# Fitting a helical minibinder to human Hikeshi

This site on human Hikeshi poses a problem of mixed chemistry. Nonpolar side chains, spread over strands and a proline-containing loop, lie beside acidic residues and exposed backbone. A binder has to cover the greasy surface without stripping water from polar groups that it cannot pair.

Target sequence: MFGCLVAGRLVQTAAQQVAEDKFVFDLPDYESINHVVVFMLGTIPFPEGMGGSVYFSYPDSNGMPVWQLLGFVTNGKPSAIFKISGLKSGEGSQHPFGAMNIVRTPSVAQIGISVELLDSMAQQTPVGNAAVSSVDSFTQFTQKMLDNFYNFASSFAVSQAQMTPSPSEMFIPANVVLKWYENFQRRLAQNPLFW

Starting minibinder, 97 residues: SDRERLIIKAKYAARWLRLALELARQGNTEEAKLAIEFAIRLLRRIEELATTPEEEEIVEQAIEAAQEALQLLEQGKPDEVEEILQEAIELLEELIQ

In silico complex, binder last:
Amino acid sequence: MFGCLVAGRLVQTAAQQVAEDKFVFDLPDYESINHVVVFMLGTIPFPEGMGGSVYFSYPDSNGMPVWQLLGFVTNGKPSAIFKISGLKSGEGSQHPFGAMNIVRTPSVAQIGISVELLDSMAQQTPVGNAAVSSVDSFTQFTQKMLDNFYNFASSFAVSQAQMTPSPSEMFIPANVVLKWYENFQRRLAQNPLFW
Amino acid sequence: SDRERLIIKAKYAARWLRLALELARQGNTEEAKLAIEFAIRLLRRIEELATTPEEEEIVEQAIEAAQEALQLLEQGKPDEVEEILQEAIELLEELIQ
Repeated sequence: MFGCLVAGRLVQTAAQQVAEDKFVFDLPDYESINHVVVFMLGTIPFPEGMGGSVYFSYPDSNGMPVWQLLGFVTNGKPSAIFKISGLKSGEGSQHPFGAMNIVRTPSVAQIGISVELLDSMAQQTPVGNAAVSSVDSFTQFTQKMLDNFYNFASSFAVSQAQMTPSPSEMFIPANVVLKWYENFQRRLAQNPLFW
Repeated sequence: SDRERLIIKAKYAARWLRLALELARQGNTEEAKLAIEFAIRLLRRIEELATTPEEEEIVEQAIEAAQEALQLLEQGKPDEVEEILQEAIELLEELIQ
């Protein structure tokens, strides 16, 4: 039903069913993983009104599993990319557990998928650094990016009648693309979902 | 509580059985079998949560109906599963009440 992909590794398509409504993929050497893709294989959809909550689990300082909600997969959003690099270390949070992870042997993390009602999923909030990417999200992001670029570039256009004898042509100053790129990067860094 | 968990799982099982019914109508027999198998796993958990004779009898009947539907699909008889799946769904709806 589900697949799990890490760049440079073989795709996993055989999730372990650990409960009637829960599925797990093992992630060996998870400290080397920055992103994980979770997707539906397309063999069977979710039932109407249901979807999958996607979790990341890693062992805490006591070796106990800690489960964190990454996001969701649904029939309308059948794949997502999650960033897990910030979830397995304390570098960004300055907390002592990441710095005190003195065991150098690779540990196994897990991706968990819980099949639930969409209404129940709507009440859940993913951890703040997990980016969710899907076909619909990618399409919306791409459309917003194109609209943003067009509107910004258009504000600097000069009529061809002002610069050449052929008034039907328009020109853009060469640095407009760079200005757009710098502005877009800055806004995205402040709010990855500003679009 | 056990009753609250039972109701939630019965709702999930009913949704899986409705998907199985739709898949069977489309001729997607292998997918329909998978949906029934997920429902049976939920029904087995409901059986563990049942605390009254009425709940136990209802879930036993639902398991039998789901297993018969699975058997008919394995025999290549998808046209014969509709009434049996609808019976199992109705039993789960009774269990939810």

All structures and binding outcomes here were computed, and none was measured in an assay. Each design was made from the best one so far, called the reference.

## A35V

The first design carried A35V, in binder helix 2, and appeared to impair predicted binding. Ala35 had only grazed target Ile44, whereas valine packed against it. Binder Glu31 and Leu34 also gained contact with that loop, but Trp16 and Leu19 lost target Ile44, and Lys9 lost its salt bridge to target Asp21. The added bulk may have favored helix 2 at the expense of helix 1. Ala35 stayed.

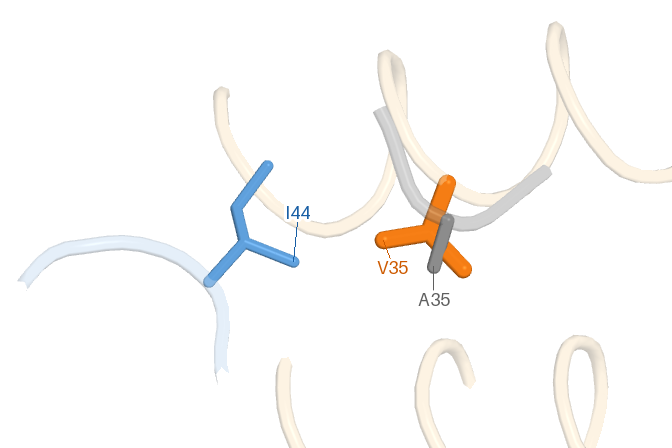
A35V beside target Ile44, with the old side chain gray, the new one orange and the target blue. Throughout, dashed lines are the polar contacts of just the one model drawn; the text counts only contacts that most of the models share.

## Y12M and L42W

Predicted binding after Y12M and L42W improved. Met12, in helix 1, covered target Met50 and Leu117 as tyrosine had, while Trp42, in helix 2, reached target Asp21 as well as Glu20. Binder Leu34 and Phe38 gained packing, though Lys9 lost its bridge to Asp21. Flexible methionine may fit the nonpolar patch better, but neither substitution was tested alone. This became the reference.

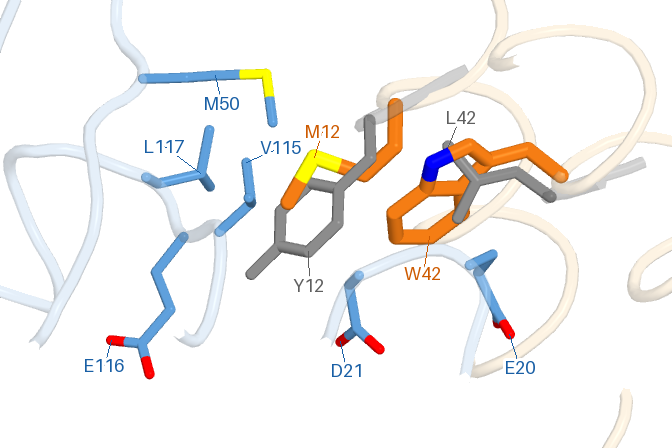
Y12M and L42W with target Glu20, Asp21, Met50 and Leu117.

## M12W and R41Q

The M12W and R41Q variant was predicted to bind far less tightly than the reference. It had no reliable placement, so its contacts could not be interpreted. Tryptophan may have crowded target Met50 and Leu117, or the shorter glutamine in helix 2 may have missed the hydrogen bond that Arg41 made to target Gln17. Neither was kept.

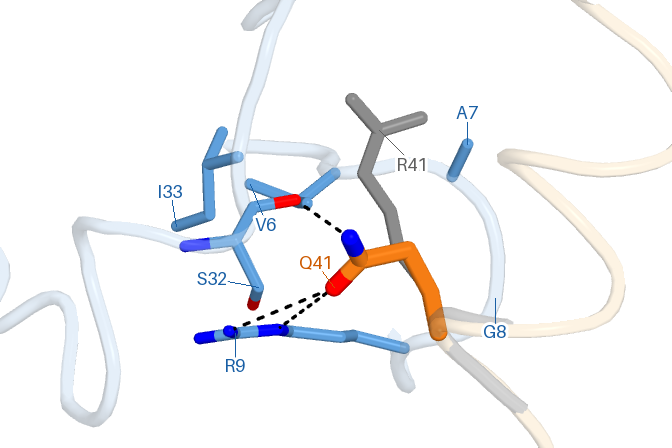
R41Q, with the binders superimposed, near target Val6 to Arg9, Ser32 and Ile33.

## M12F and W42L

Modeled together, M12F and W42L appeared to impair binding severely, leaving no convincing docked arrangement. Met12 had rested on target Met50 and Leu117, and Trp42 on Glu20 and Asp21. Yet this rejected design differed from the start only by the hydroxyl of Tyr12, so ring size alone cannot explain the result.

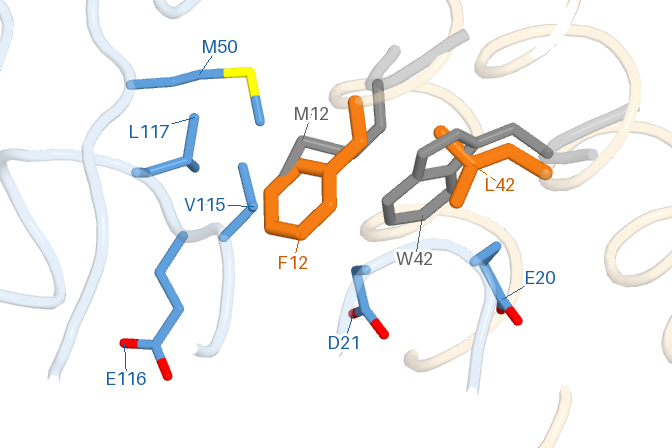
M12F and W42L with target Glu20, Asp21, Met50 and Leu117.

## W16K

After W16K, predicted binding fell sharply and the binder's position became uncertain. Trp16, in helix 1, had lain against target Met1, Ile44 and Pro47. Lysine offers less nonpolar surface and a charge that is costly to bury, which probably suited those neighbors poorly. Trp16 stayed.

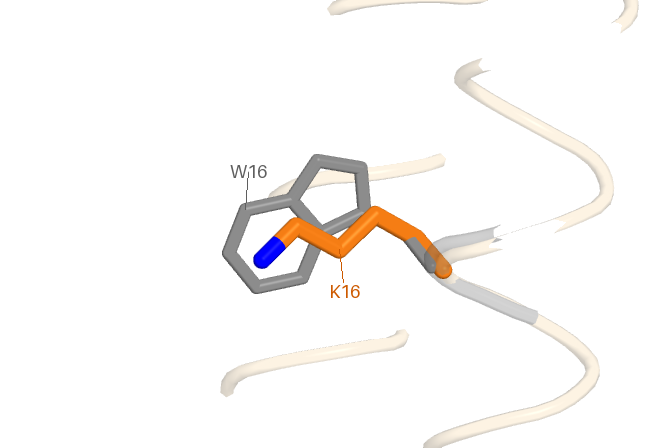
W16K, with the binders superimposed.

## R5Q and W42L

The complex with R5Q and W42L was computed to be far tighter, making this the reference. Neither arginine nor glutamine at position 5, in helix 1, touched the target consistently, and Leu42 kept target Glu20 while giving up Asp21. Elsewhere, binder Lys9 regained its bridge to Asp21, and Lys11 and Arg15 picked up target Leu117 and Pro47, respectively, although Phe38 left Gln17.

Helix 1 may have seated better, but these contacts hardly explain so large a gain. Only R5Q and Y12M now distinguished the binder from the start.

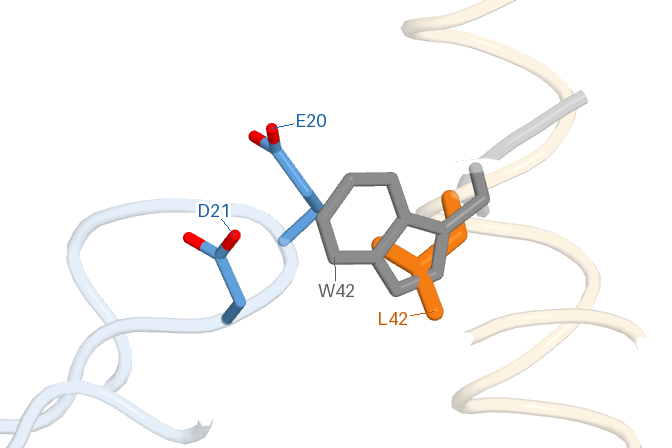
W42L beside target Glu20 and Asp21.

## Q5R and R15W

The next model combined Q5R with R15W and appeared to weaken binding greatly. Position 5 still had no steady partner. Arg15 had lain along target Pro47 and Met50 and hydrogen-bonded to the Glu48 backbone. In a different binding orientation, Trp15 met target residues including Met1, Phe23 and Phe46 and bonded to the Pro45 backbone. That nonpolar contact apparently could not replace the original arrangement, and the design was dropped.

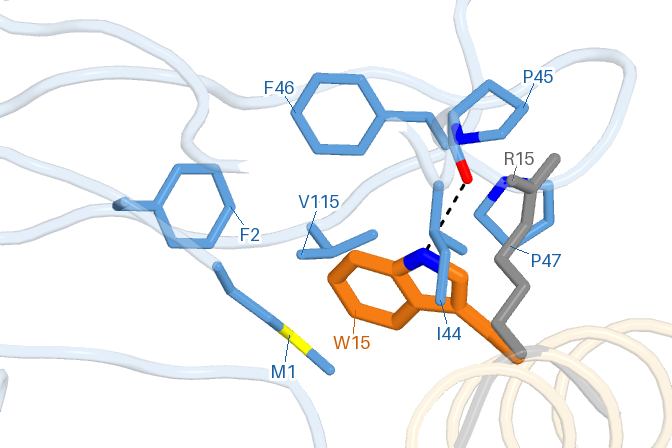
R15W, with the binders superimposed, among target Met1, Phe2, Ile44 to Pro47 and Val115.

## Q5R and L19I

Predicted binding after Q5R and L19I was much reduced. Leu19, in helix 1, had covered target Ile44, Pro45 and Pro47. The binder now lay differently, with Ile19 against target Val132 and Arg5 unengaged. Isoleucine branches nearer the backbone and may have fitted the loop poorly, though its effect was not isolated. The reference stood.

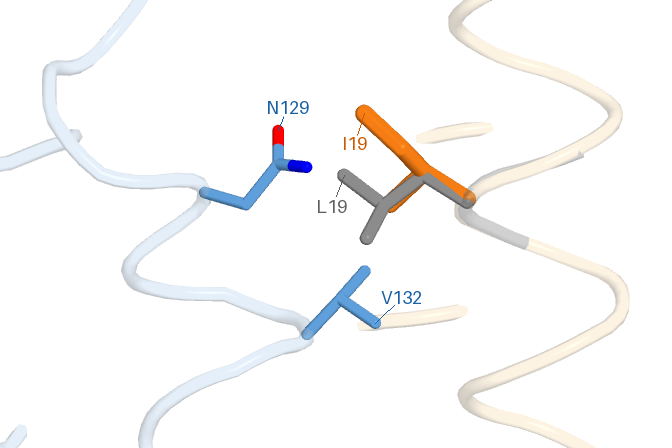
L19I, with the binders superimposed, near target Asn129 and Val132.

## I8F, W16L, L19W and F38V

The variant with I8F, W16L, L19W and F38V was predicted to bind far more weakly and was discarded. No dependable complex emerged. Ile8 had only brushed target Leu117, but Trp16 and Leu19 had covered the proline-containing loop, and Phe38 had met target Met1 and Phe23. Redistributing so much bulk probably spoiled the fit, though no single substitution can be blamed.

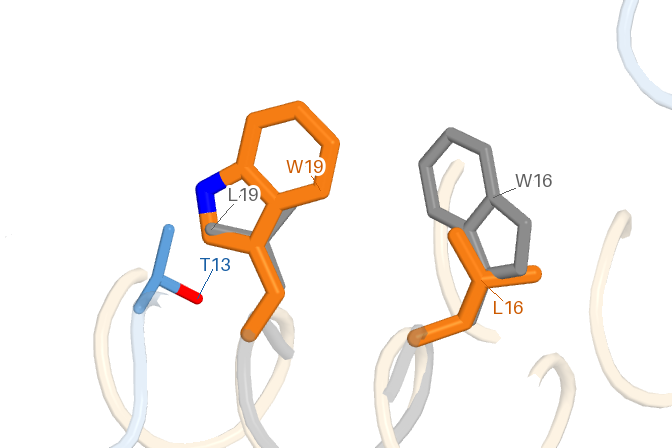
W16L and L19W, with the binders superimposed, near target Thr13.

## E4R, Q5R and L34T

In the model, E4R, Q5R and L34T appeared to leave binding about the same. Positions 4 and 5 made no lasting contact before or after. Thr34 packed against target Ile44, which leucine had only skimmed, but binder Leu23 lost Ile44 and Arg41 lost its hydrogen bond to target Gln17. These changes may have canceled, and the reference stayed. The tolerance of Arg5 here suggests that R15W and L19I drove the earlier losses.

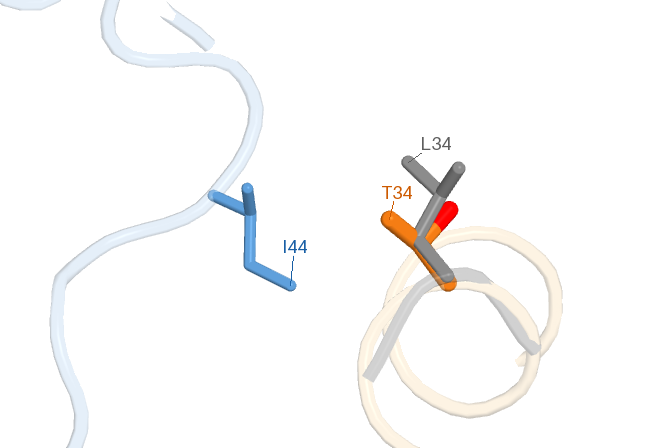
L34T beside target Ile44.

## Q5R and K11W

With Q5R and K11W, predicted binding dropped steeply, and the binder could not be placed with confidence. Gln5 had had no regular partner, whereas Lys11 had leaned on target Leu117, presumably through its slender hydrocarbon stem. A rigid indole may not fit there. The pair was not carried forward.

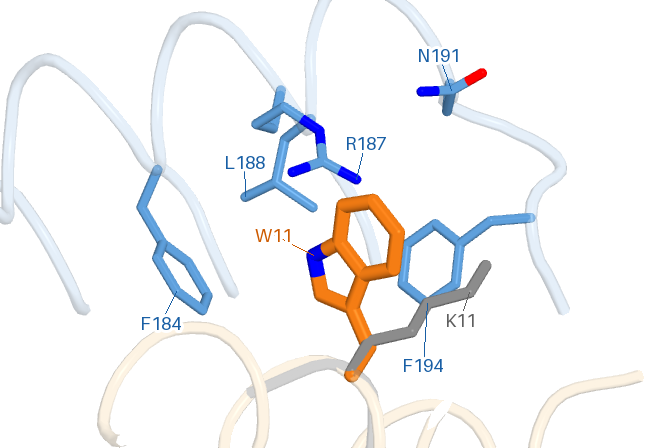
K11W, with the binders superimposed, near target Phe184, Arg187, Leu188, Asn191 and Phe194.

## E4Y, Q5E, I8Y and E31A

The variant carrying E4Y, Q5E, I8Y and E31A was predicted to bind more tightly and became the reference. Where Ile8 had scarcely reached target Leu117, Tyr8 packed against Leu117 and Ser120, hydrogen-bonding to Ser120 and the Leu117 backbone. Tyr4 made no steady contact, Ala31 remained marginal to target Thr43 and Ile44, and Glu5 brought a like charge near target Glu20. Tyr8, offering both a ring and a hydroxyl, is the most plausible contributor, but all four changed together.

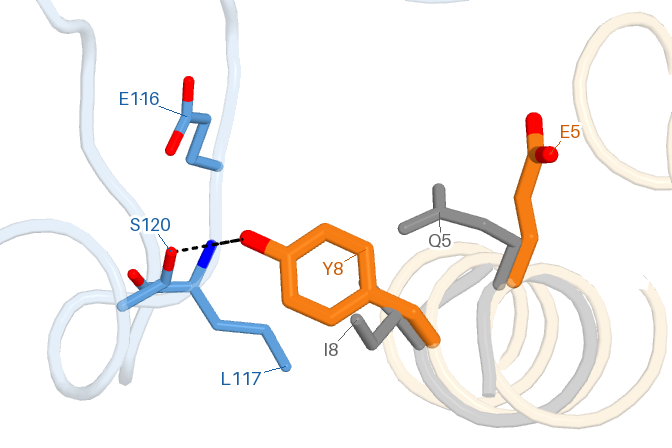
I8Y and Q5E with target Glu116, Leu117 and Ser120.

## L19N and A31M

Modeling L19N with A31M left binding apparently unaffected. Asn19 gave up leucine's packing on target Ile44 and Pro45, but kept Pro47 and hydrogen-bonded to the Pro45 backbone. Binder Met31 reached target Thr43, and Arg15 added Gly49. A backbone hydrogen bond may therefore offset some lost nonpolar contact on this loop. The reference was retained.

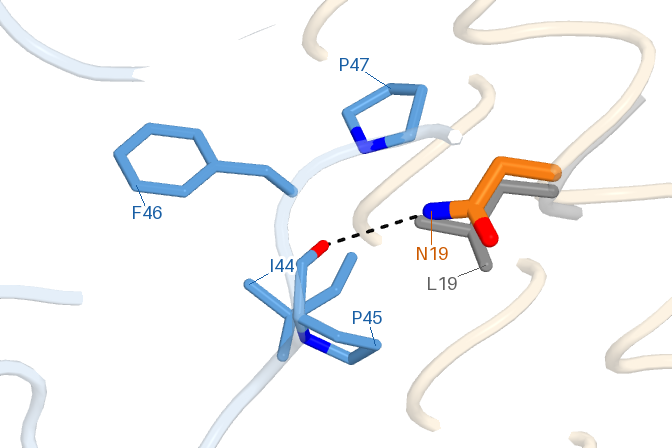
L19N beside target Ile44, Pro45, Phe46 and Pro47.

## R15K and W16F

Predicted binding after R15K and W16F was essentially unchanged, so neither was adopted. Both new residues kept target Pro47 and Met50. Lys15 lost the bond to the Glu48 backbone but reached Leu117, while Phe16 exchanged Met1 and Ile44 for Val115. Binder Met12 and Phe38 also gained target Val115, whereas Tyr8 lost its bond to Ser120. Keeping a flexible cation and an aromatic ring seems to have allowed an equivalent fit.

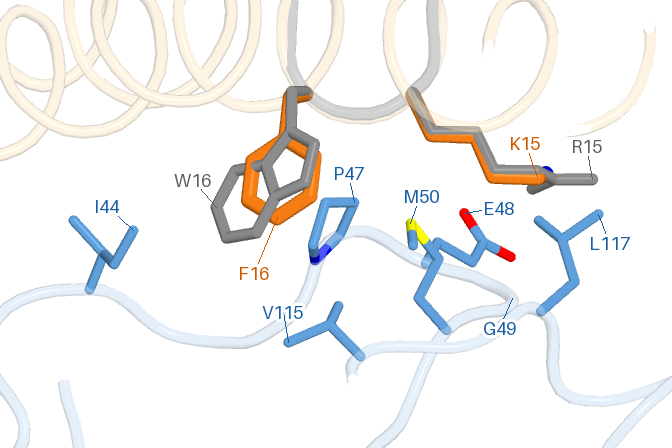
R15K and W16F with target Ile44, Pro47, Glu48, Met50, Val115 and Leu117.

## The resulting sequence and its interface

The best design overall came from the E4Y, Q5E, I8Y and E31A step. It differed from the start by E4Y, R5E, I8Y, Y12M and E31A, and was predicted to bind far better, with a confidently modeled interface.

Final sequence: SDRYELIYKAKMAARWLRLALELARQGNTEAAKLAIEFAIRLLRRIEELATTPEEEEIVEQAIEAAQEALQLLEQGKPDEVEEILQEAIELLEELIQ

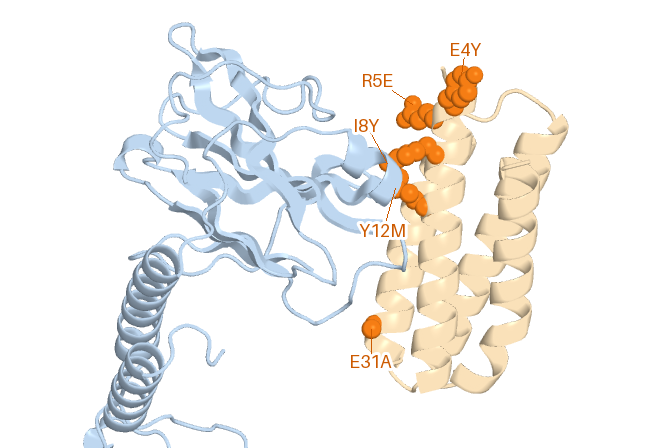
The final complex, with the target pale blue, the binder pale orange and side chains that differ from the start as orange spheres.

The predictions favor a nonpolar center, with binder Met12 on target Met50 and Leu117, an aromatic residue at 16 against Pro47 and Met50, and Phe38 on Met1 and Phe23. Along the target's Ile44 to Pro47 loop they favor leucine at 19, with asparagine tolerated alongside Met31, and a flexible cation at 15. Around this center, the best model used side chains of mixed character: binder Tyr8 at target Leu117 and Ser120, Lys11 on Leu117, Lys9 pairing with Glu20 and Asp21, and Arg41 and Arg45 joining Leu42 against Glu20.

The predictions argue against lysine at 16 and valine at 35. Less certainly, because other substitutions accompanied them, they also disfavor tryptophan at 11, 12 or 15, phenylalanine at 12 and isoleucine at 19. Overall, they favor preserving the shape of the central packing and pairing polar groups at its edge over simply adding hydrophobic bulk.